# Fitting a nanobody to the helices of PrtN

A surface that mixes oily and charged side chains poses an awkward problem: a binder has to cover the hydrocarbon without stranding the charges away from water or a polar partner. This largely helical site on the pyocin activator protein PrtN, from Alteromonadales, is such a surface, with leucine and isoleucine beside aspartate and glutamate.

The target sequence: MEKSQLDELTNDIERELYSYIGPLLFGKHLYAALGFSSHDAFRQALSRKTIPVEIFTLPNRRGRFALSREVARWLASERLKPKRIKEEIQT

The starting nanobody (VHH): QLQLVESGGGLVQAGGSLRLSCTASGSTILMGWFRQGPGKEREFVAYIFSKSGNTYYADSVKGRFTISRDNAKNTLYLQMNSLKSEDTAVYYCAALAVSPDALQFVWGKGTRVTVSS

Predicted starting complex, target first:
Amino acid sequence: MEKSQLDELTNDIERELYSYIGPLLFGKHLYAALGFSSHDAFRQALSRKTIPVEIFTLPNRRGRFALSREVARWLASERLKPKRIKEEIQT
Amino acid sequence: QLQLVESGGGLVQAGGSLRLSCTASGSTILMGWFRQGPGKEREFVAYIFSKSGNTYYADSVKGRFTISRDNAKNTLYLQMNSLKSEDTAVYYCAALAVSPDALQFVWGKGTRVTVSS
């Protein structure tokens, strides 16, 4: 996939994330989008500093956040290597 | 839980055509096809976005494959023309599923396409 096509894919994913969720990902939306099966797995990766997008906190809000744009960029690049994207199945 | 069910795979001679189908059980923001050939890593084939209809293709299939979607049937298609032996692979439907509680990438079980010379 060419770089310009990758940029367009990123923009489309971000637009959809805005529509369904908003400009920030947190909670299950965040860790599931990054491929973690649980909040604990996400916290372990956070402590090991292995998370591929910037994670930040906000004043007066508990928990961890990422910009939908940055997660969209990461999702777009991982679509070229699908074995890196993990499904979450609850049955 | 989003479920993806592929169909349409089979044996076809080089130069021939096949159409793959994938029915989704729930809401998606994008759907697409990946494939895994013998001894190879899984690779991207094509995407289509549910709302905009925007499409993206791997260079290896541009001009030969067409991705489309029937929103009323919640069904994704891949029209594969001018098939080559290197197109032999298991083809996987994939989707970025969205719900109030989850945002995740989901895979189907795959459908096998074999292109003979």

Every structure and outcome here is computed, and nothing has been measured. Residues are numbered sequentially along each chain, not by an antibody scheme. Each variant is made from, and compared with, the parent sequence, meaning the best design so far.

## Around the target's Tyr20, Asp12 and Ala33

The first variant changes the nanobody's isoleucine 29 to histidine, and predicted affinity decreases. Ile29 rests against the target's Glu16 and Tyr20. A polar ring may suit that spot less well, but the variant cannot be placed reliably, so its contacts are unknown.

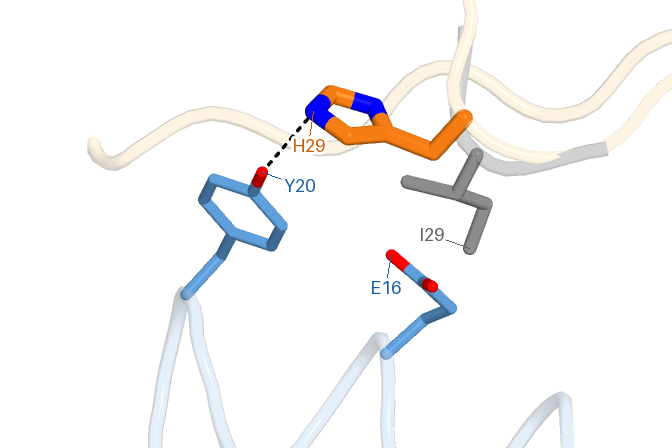
Isoleucine 29 to histidine near target Glu16 and Tyr20, with the old side chain gray, the new one orange and target residues blue. Only one of the repeated predictions is pictured each time, with dashes for its possible hydrogen bonds; the description keeps to bonds found in a majority of the models.

Changing asparagine 54 to serine and leucine 103 to phenylalanine is disfavored by the calculation. In the parent, Asn54 hydrogen-bonds to target Asp12, while Leu103 lies against target Leu17 and Ala33. No dependable binding geometry emerges, and either edit could be responsible.

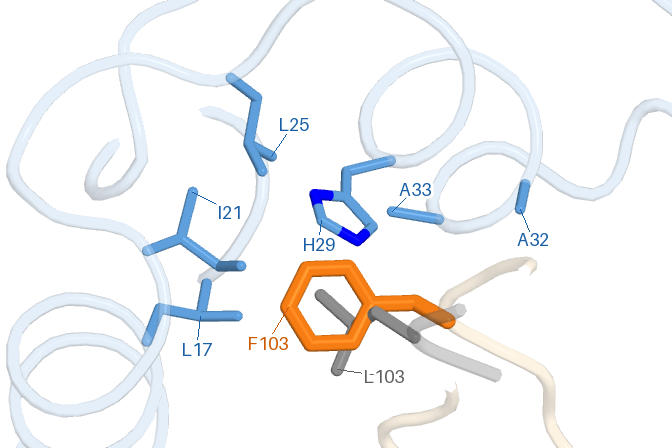
Leucine 103 to phenylalanine among target Leu17, Ile21, Leu25 and Ala33.

With tyrosine 56 to asparagine and phenylalanine 105 to aspartate, the modelled interaction gets weaker. Tyr56 covers target Gln5, Glu8 and Leu9 and hydrogen-bonds to Asp12 and the Glu8 backbone. Phe105 leans on target Arg79. Losing aromatic surface is a plausible cost, though the new arrangement is uncertain.

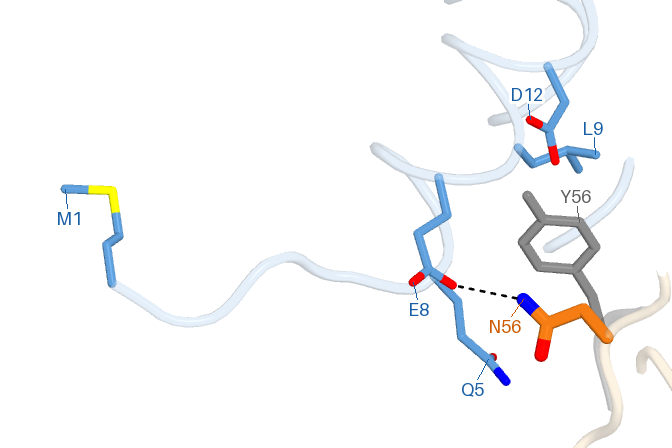
Tyrosine 56 to asparagine beside target Gln5, Glu8, Leu9 and Asp12.

Valine 98 to leucine is predicted to be neutral. The longer side chain keeps its contact with target Tyr20 and also reaches Ile21 and His29. Nearby, binder Ala102 meets target Lys28, but binder Pro100 loses its backbone hydrogen bond to His29. These changes may cancel, and Val98 stays.

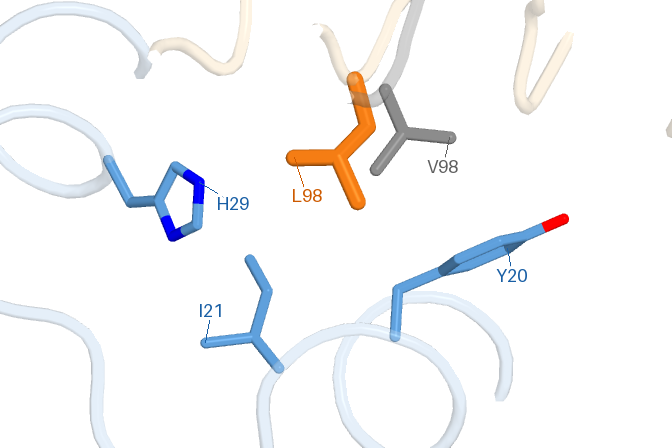
Valine 98 to leucine with target Tyr20, Ile21 and His29.

Isoleucine 29 to phenylalanine lowers predicted affinity. There is no trustworthy placement for the variant, but since phenylalanine is also hydrophobic, the result suggests that shape matters against target Glu16 and Tyr20.

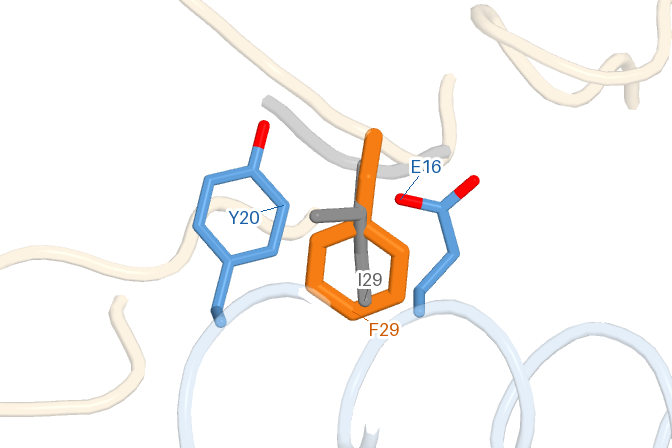
Isoleucine 29 to phenylalanine beside target Glu16 and Tyr20.

## Along the helix from target Gln5 to Leu17

The pairing of tyrosine 56 to phenylalanine with glutamine 104 to asparagine is predicted to be deleterious. Phenylalanine keeps the ring but lacks the hydroxyl that lets tyrosine donate a hydrogen bond to a partner such as target Asp12. Gln104 has no consistent target contact, so suspicion falls on position 56, although the edits are not separated and the complex is unresolved.

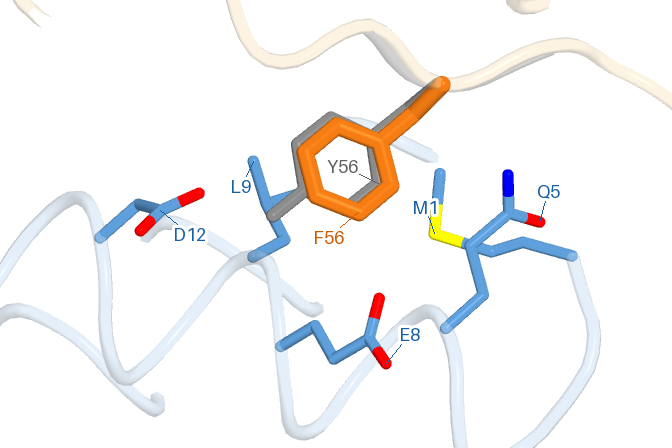
Tyrosine 56 to phenylalanine, laid onto the parent's pose, with target Glu8, Leu9 and Asp12.

Tyrosine 56 to threonine, together with aspartate 101 to tyrosine, weakens the modelled interaction. Threonine has a hydroxyl but is probably too short to reach the same partners. Asp101 only grazes target Lys28 and His29, and without a reliable structure the effect of a ring there is unknown.

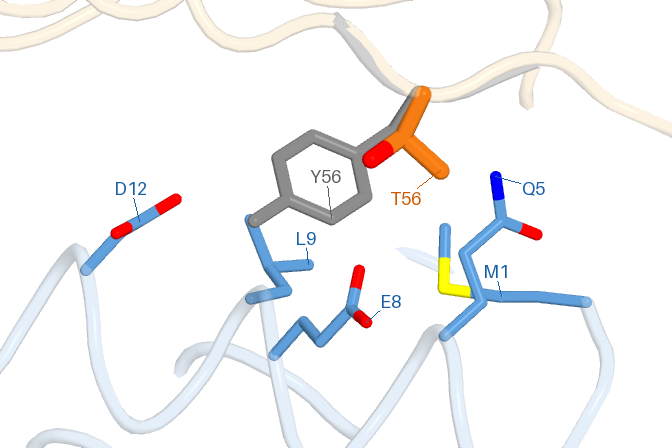
Tyrosine 56 to threonine, overlaid on the parent's pose, near target Glu8, Leu9 and Asp12.

Changing phenylalanine 49 to methionine increases predicted affinity. Met49 gives up the ring's contact with target Leu9 but keeps Asp12, Ile13 and Glu16. Elsewhere, binder Ile29 reaches target Leu17, the backbone of binder Lys51 bonds to Glu16, and binder Tyr57 loses its backbone bond to target Gln5. A flexible, nonpolar side chain may let the nanobody settle more comfortably along the helix. Met49 joins the parent sequence.

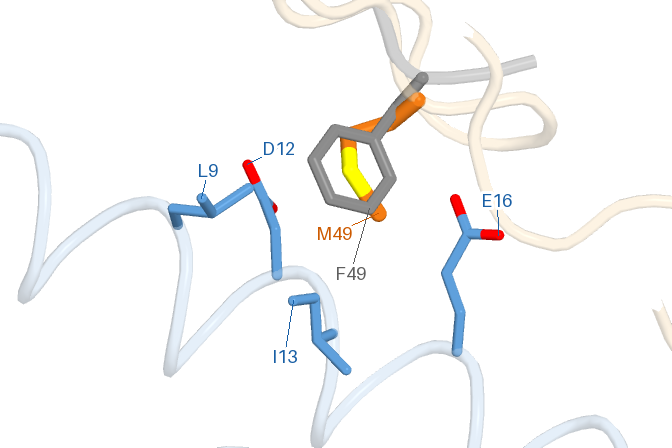
Phenylalanine 49 to methionine with target Leu9, Asp12, Ile13 and Glu16.

Isoleucine 29 to methionine is disfavored by the calculation. In this parent, Ile29 touches target Glu16 and Leu17, while methionine's position cannot be established. Taken with histidine and phenylalanine, this suggests a preference for isoleucine's compact, branched shape.

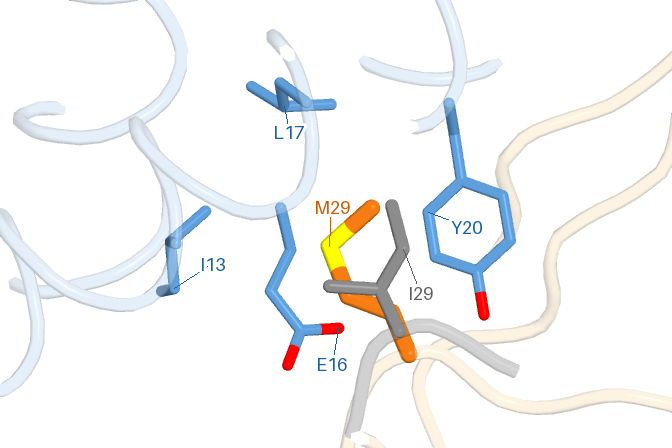
Isoleucine 29 to methionine near target Ile13, Glu16, Leu17 and Tyr20.

With methionine 49 to arginine and valine 98 to methionine, predicted affinity decreases sharply. Arginine might seem a natural partner for target Asp12 and Glu16, but Met49 also covers target Ile13, where burying a charge could be costly. The other edit may disturb Val98's contact with target Tyr20. The prediction offers no firm geometry to distinguish these explanations.

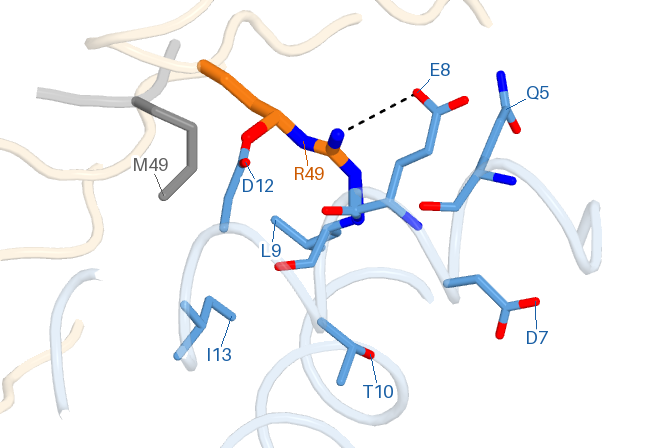
Methionine 49 to arginine alongside target Glu8, Leu9, Asp12 and Ile13.

Serine 52 to asparagine strengthens the modelled interaction. Serine merely brushes target Asp12 and Glu16, whereas asparagine hydrogen-bonds to Asp12, probably because its amide reaches farther. That seems to outweigh losing the contact between binder Ile29 and target Leu17 and the backbone bond from binder Lys51 to Glu16. Asn52 is carried forward.

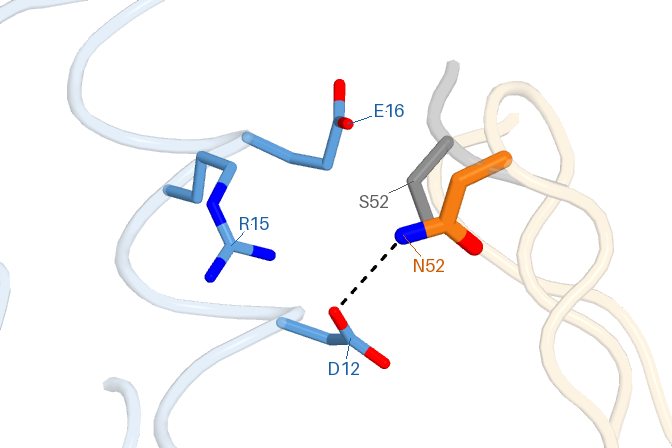
Serine 52 to asparagine with target Asp12, Arg15 and Glu16.

When tyrosine 47 to leucine is combined with asparagine 54 to histidine, the modelled interface improves. Leu47 still sits against target Leu9 and Leu80, an all-aliphatic match, though tyrosine's bond to the Leu80 backbone is gone. His54 preserves the hydrogen bond to target Asp12 and also presses against it. Binder Ala102 loses a backbone bond to target His29, and binder Phe105 parts from Leu80. This variant alone cannot divide the credit, and both edits enter the parent sequence.

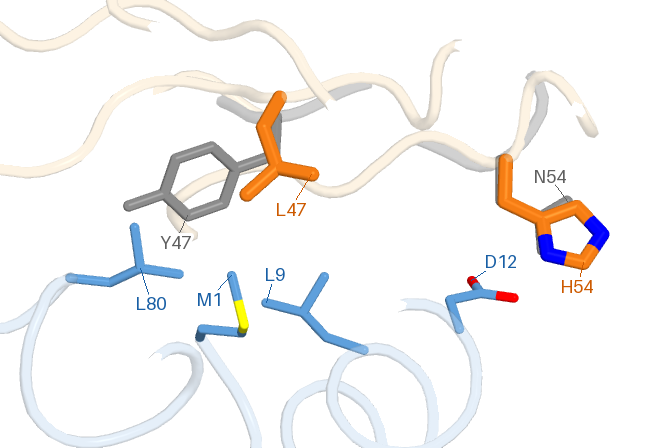
Tyrosine 47 to leucine and asparagine 54 to histidine, with target Leu9, Asp12 and Leu80.

## Target Ala32 and the ring of contacts around Asp12

Glutamine 104 to tyrosine leaves predicted affinity about the same. The ring rests on target Ala32, which glutamine hardly reaches, and binder Ala102 and Phe105 regain their contacts with target His29 and Leu80. The contacts do not explain why this brings no gain. Gln104 stays.

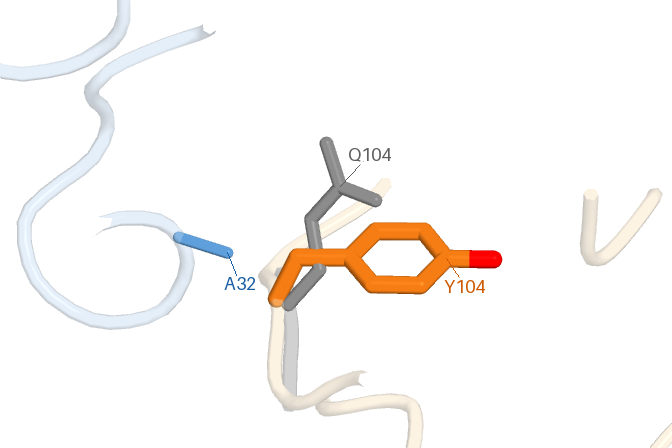
Glutamine 104 to tyrosine beside target Ala32.

Tyrosine 56 to arginine makes the modelled interface deteriorate. Arginine forms a salt bridge with target Asp12 and still touches Glu8 and Leu9, but loses the Gln5 contact and the bond that Tyr56 now makes to the Leu9 backbone. Binder His54 also stops pressing on Asp12, while binder Lys51 meets target Tyr20. Complementary charge apparently cannot replace tyrosine's fit.

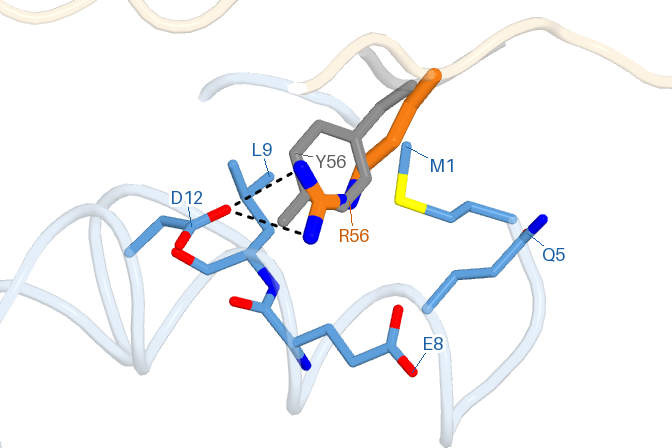
Tyrosine 56 to arginine with target Gln5, Glu8, Leu9 and Asp12.

Reverting histidine 54 to asparagine is predicted to be neutral. Either residue hydrogen-bonds to target Asp12, so histidine's extra packing seems to matter little. By inference, Leu47 accounts for most of the earlier joint gain. The parent sequence keeps His54.

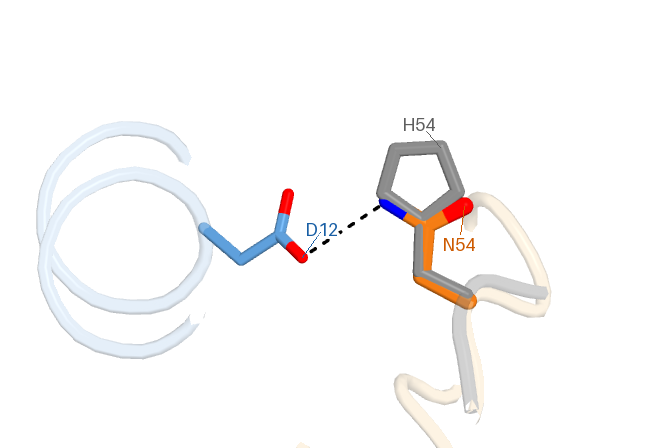
Histidine 54 to asparagine next to target Asp12.

## The nonpolar patches at target Leu17 and Leu80

Leucine 103 to isoleucine with phenylalanine 105 to leucine leaves the modelled interaction essentially unchanged. In this parent, Leu103 nestles among target Leu17, Ile21, Leu25, His29 and Ala33. Ile103 retains only Leu17, Ile21 and the backbone bond to Ala33, while Leu105 keeps target Arg79 and adds Leu80. That addition may offset the losses, which include binder Met49's contact with target Ile13 and binder Ser99's bond to His29. Neither edit is kept.

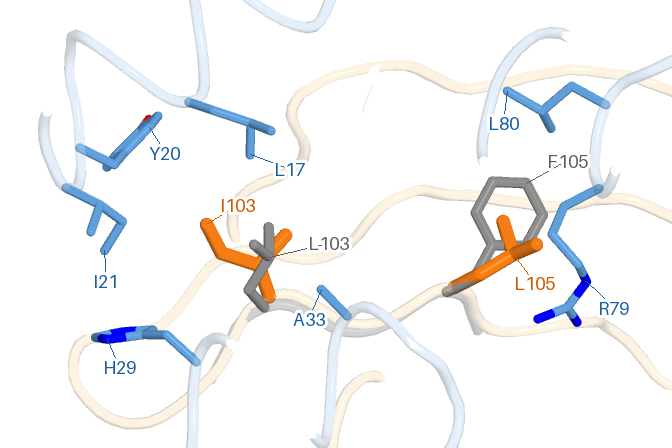
Leucine 103 to isoleucine and phenylalanine 105 to leucine, with target Leu17, Ile21, Ala33, Arg79 and Leu80.

Methionine 49 to asparagine plus leucine 103 to phenylalanine is strongly disfavored by the calculation. Asn49 leaves target Ile13 and only skims Asp12 and Glu16. Phe103 holds target Leu17 and Ala33 but loses Ile21, Leu25 and His29. Despite some new contacts elsewhere, binder Tyr56 also loses its bonds to the target backbone. Both sites appear to fit less snugly, so neither edit can take sole blame.

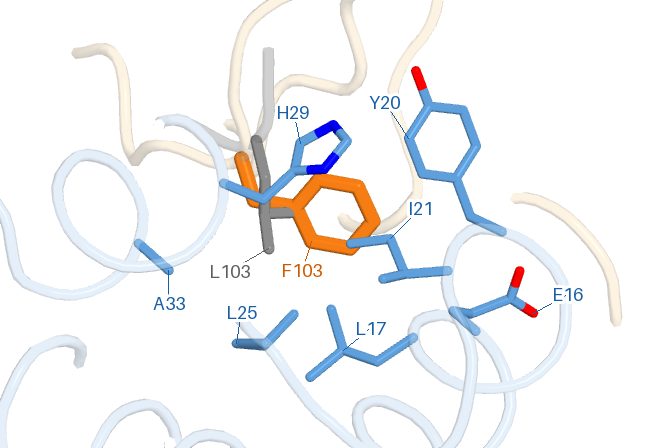
Leucine 103 to phenylalanine amid target Leu17, Ile21, Leu25, His29 and Ala33.

With leucine 47 to glycine and tyrosine 56 to phenylalanine, the modelled interaction gets much weaker. Glycine has no side chain to cover target Leu9 and Leu80. Phe56 still lies across target Gln5, Glu8 and Leu9 but makes none of tyrosine's hydrogen bonds, and binder Leu30 shifts from target Ile13 to Leu9. Lost packing and lost polar contacts may both contribute.

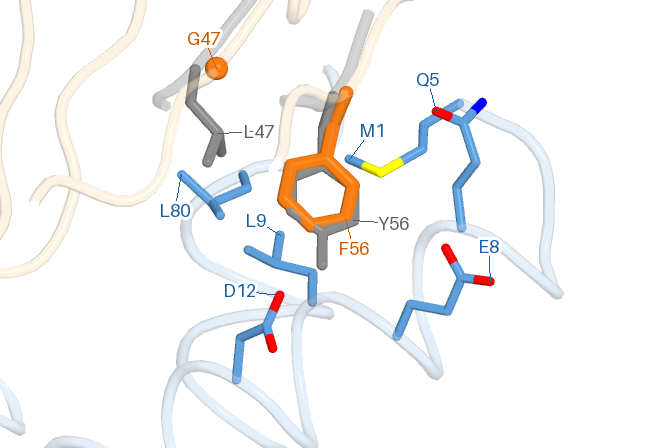
Leucine 47 to glycine and tyrosine 56 to phenylalanine, with target Glu8, Leu9, Asp12 and Leu80.

## The whole interface

The best design carries Leu47, Met49, Asn52 and His54. The calculation favors it over the start by a large margin, with moderate confidence in the predicted interface.

Its sequence: QLQLVESGGGLVQAGGSLRLSCTASGSTILMGWFRQGPGKEREFVALIMSKNGHTYYADSVKGRFTISRDNAKNTLYLQMNSLKSEDTAVYYCAALAVSPDALQFVWGKGTRVTVSS

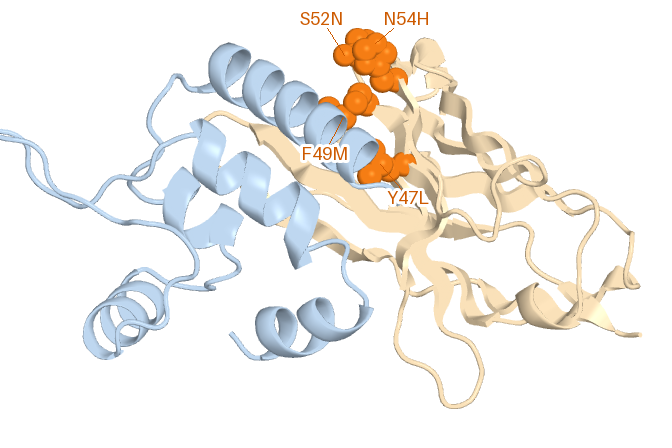
The final complex, with the target pale blue, the nanobody pale orange and side chains that differ from the start as orange spheres.

The predictions favor neutral hydrogen-bond donors around target Asp12: asparagine at binder position 52, histidine or asparagine at 54, and tyrosine at 56, which also covers the helix. Every variant replacing Tyr56 is disfavored, though only arginine is tested alone.

Beside that polar cluster, they favor medium-sized nonpolar side chains: isoleucine at 29 against target Glu16 and Tyr20, leucine at 47 against Leu9 and Leu80, methionine at 49 over Ile13, and leucine at 103 in the patch around Leu17 and Ile21. The binder tolerates Leu98, Tyr104, or Ile103 paired with Leu105, without a predicted gain.

The calculations argue against histidine, phenylalanine or methionine at 29. Less directly, since the evidence comes from paired edits, they also argue against polar or charged residues at 49, phenylalanine at 103 and glycine at 47. Although this helix is acidic, neither arginine variant is favored: close fit and well-placed hydrogen bonds appear to matter more than opposite charge.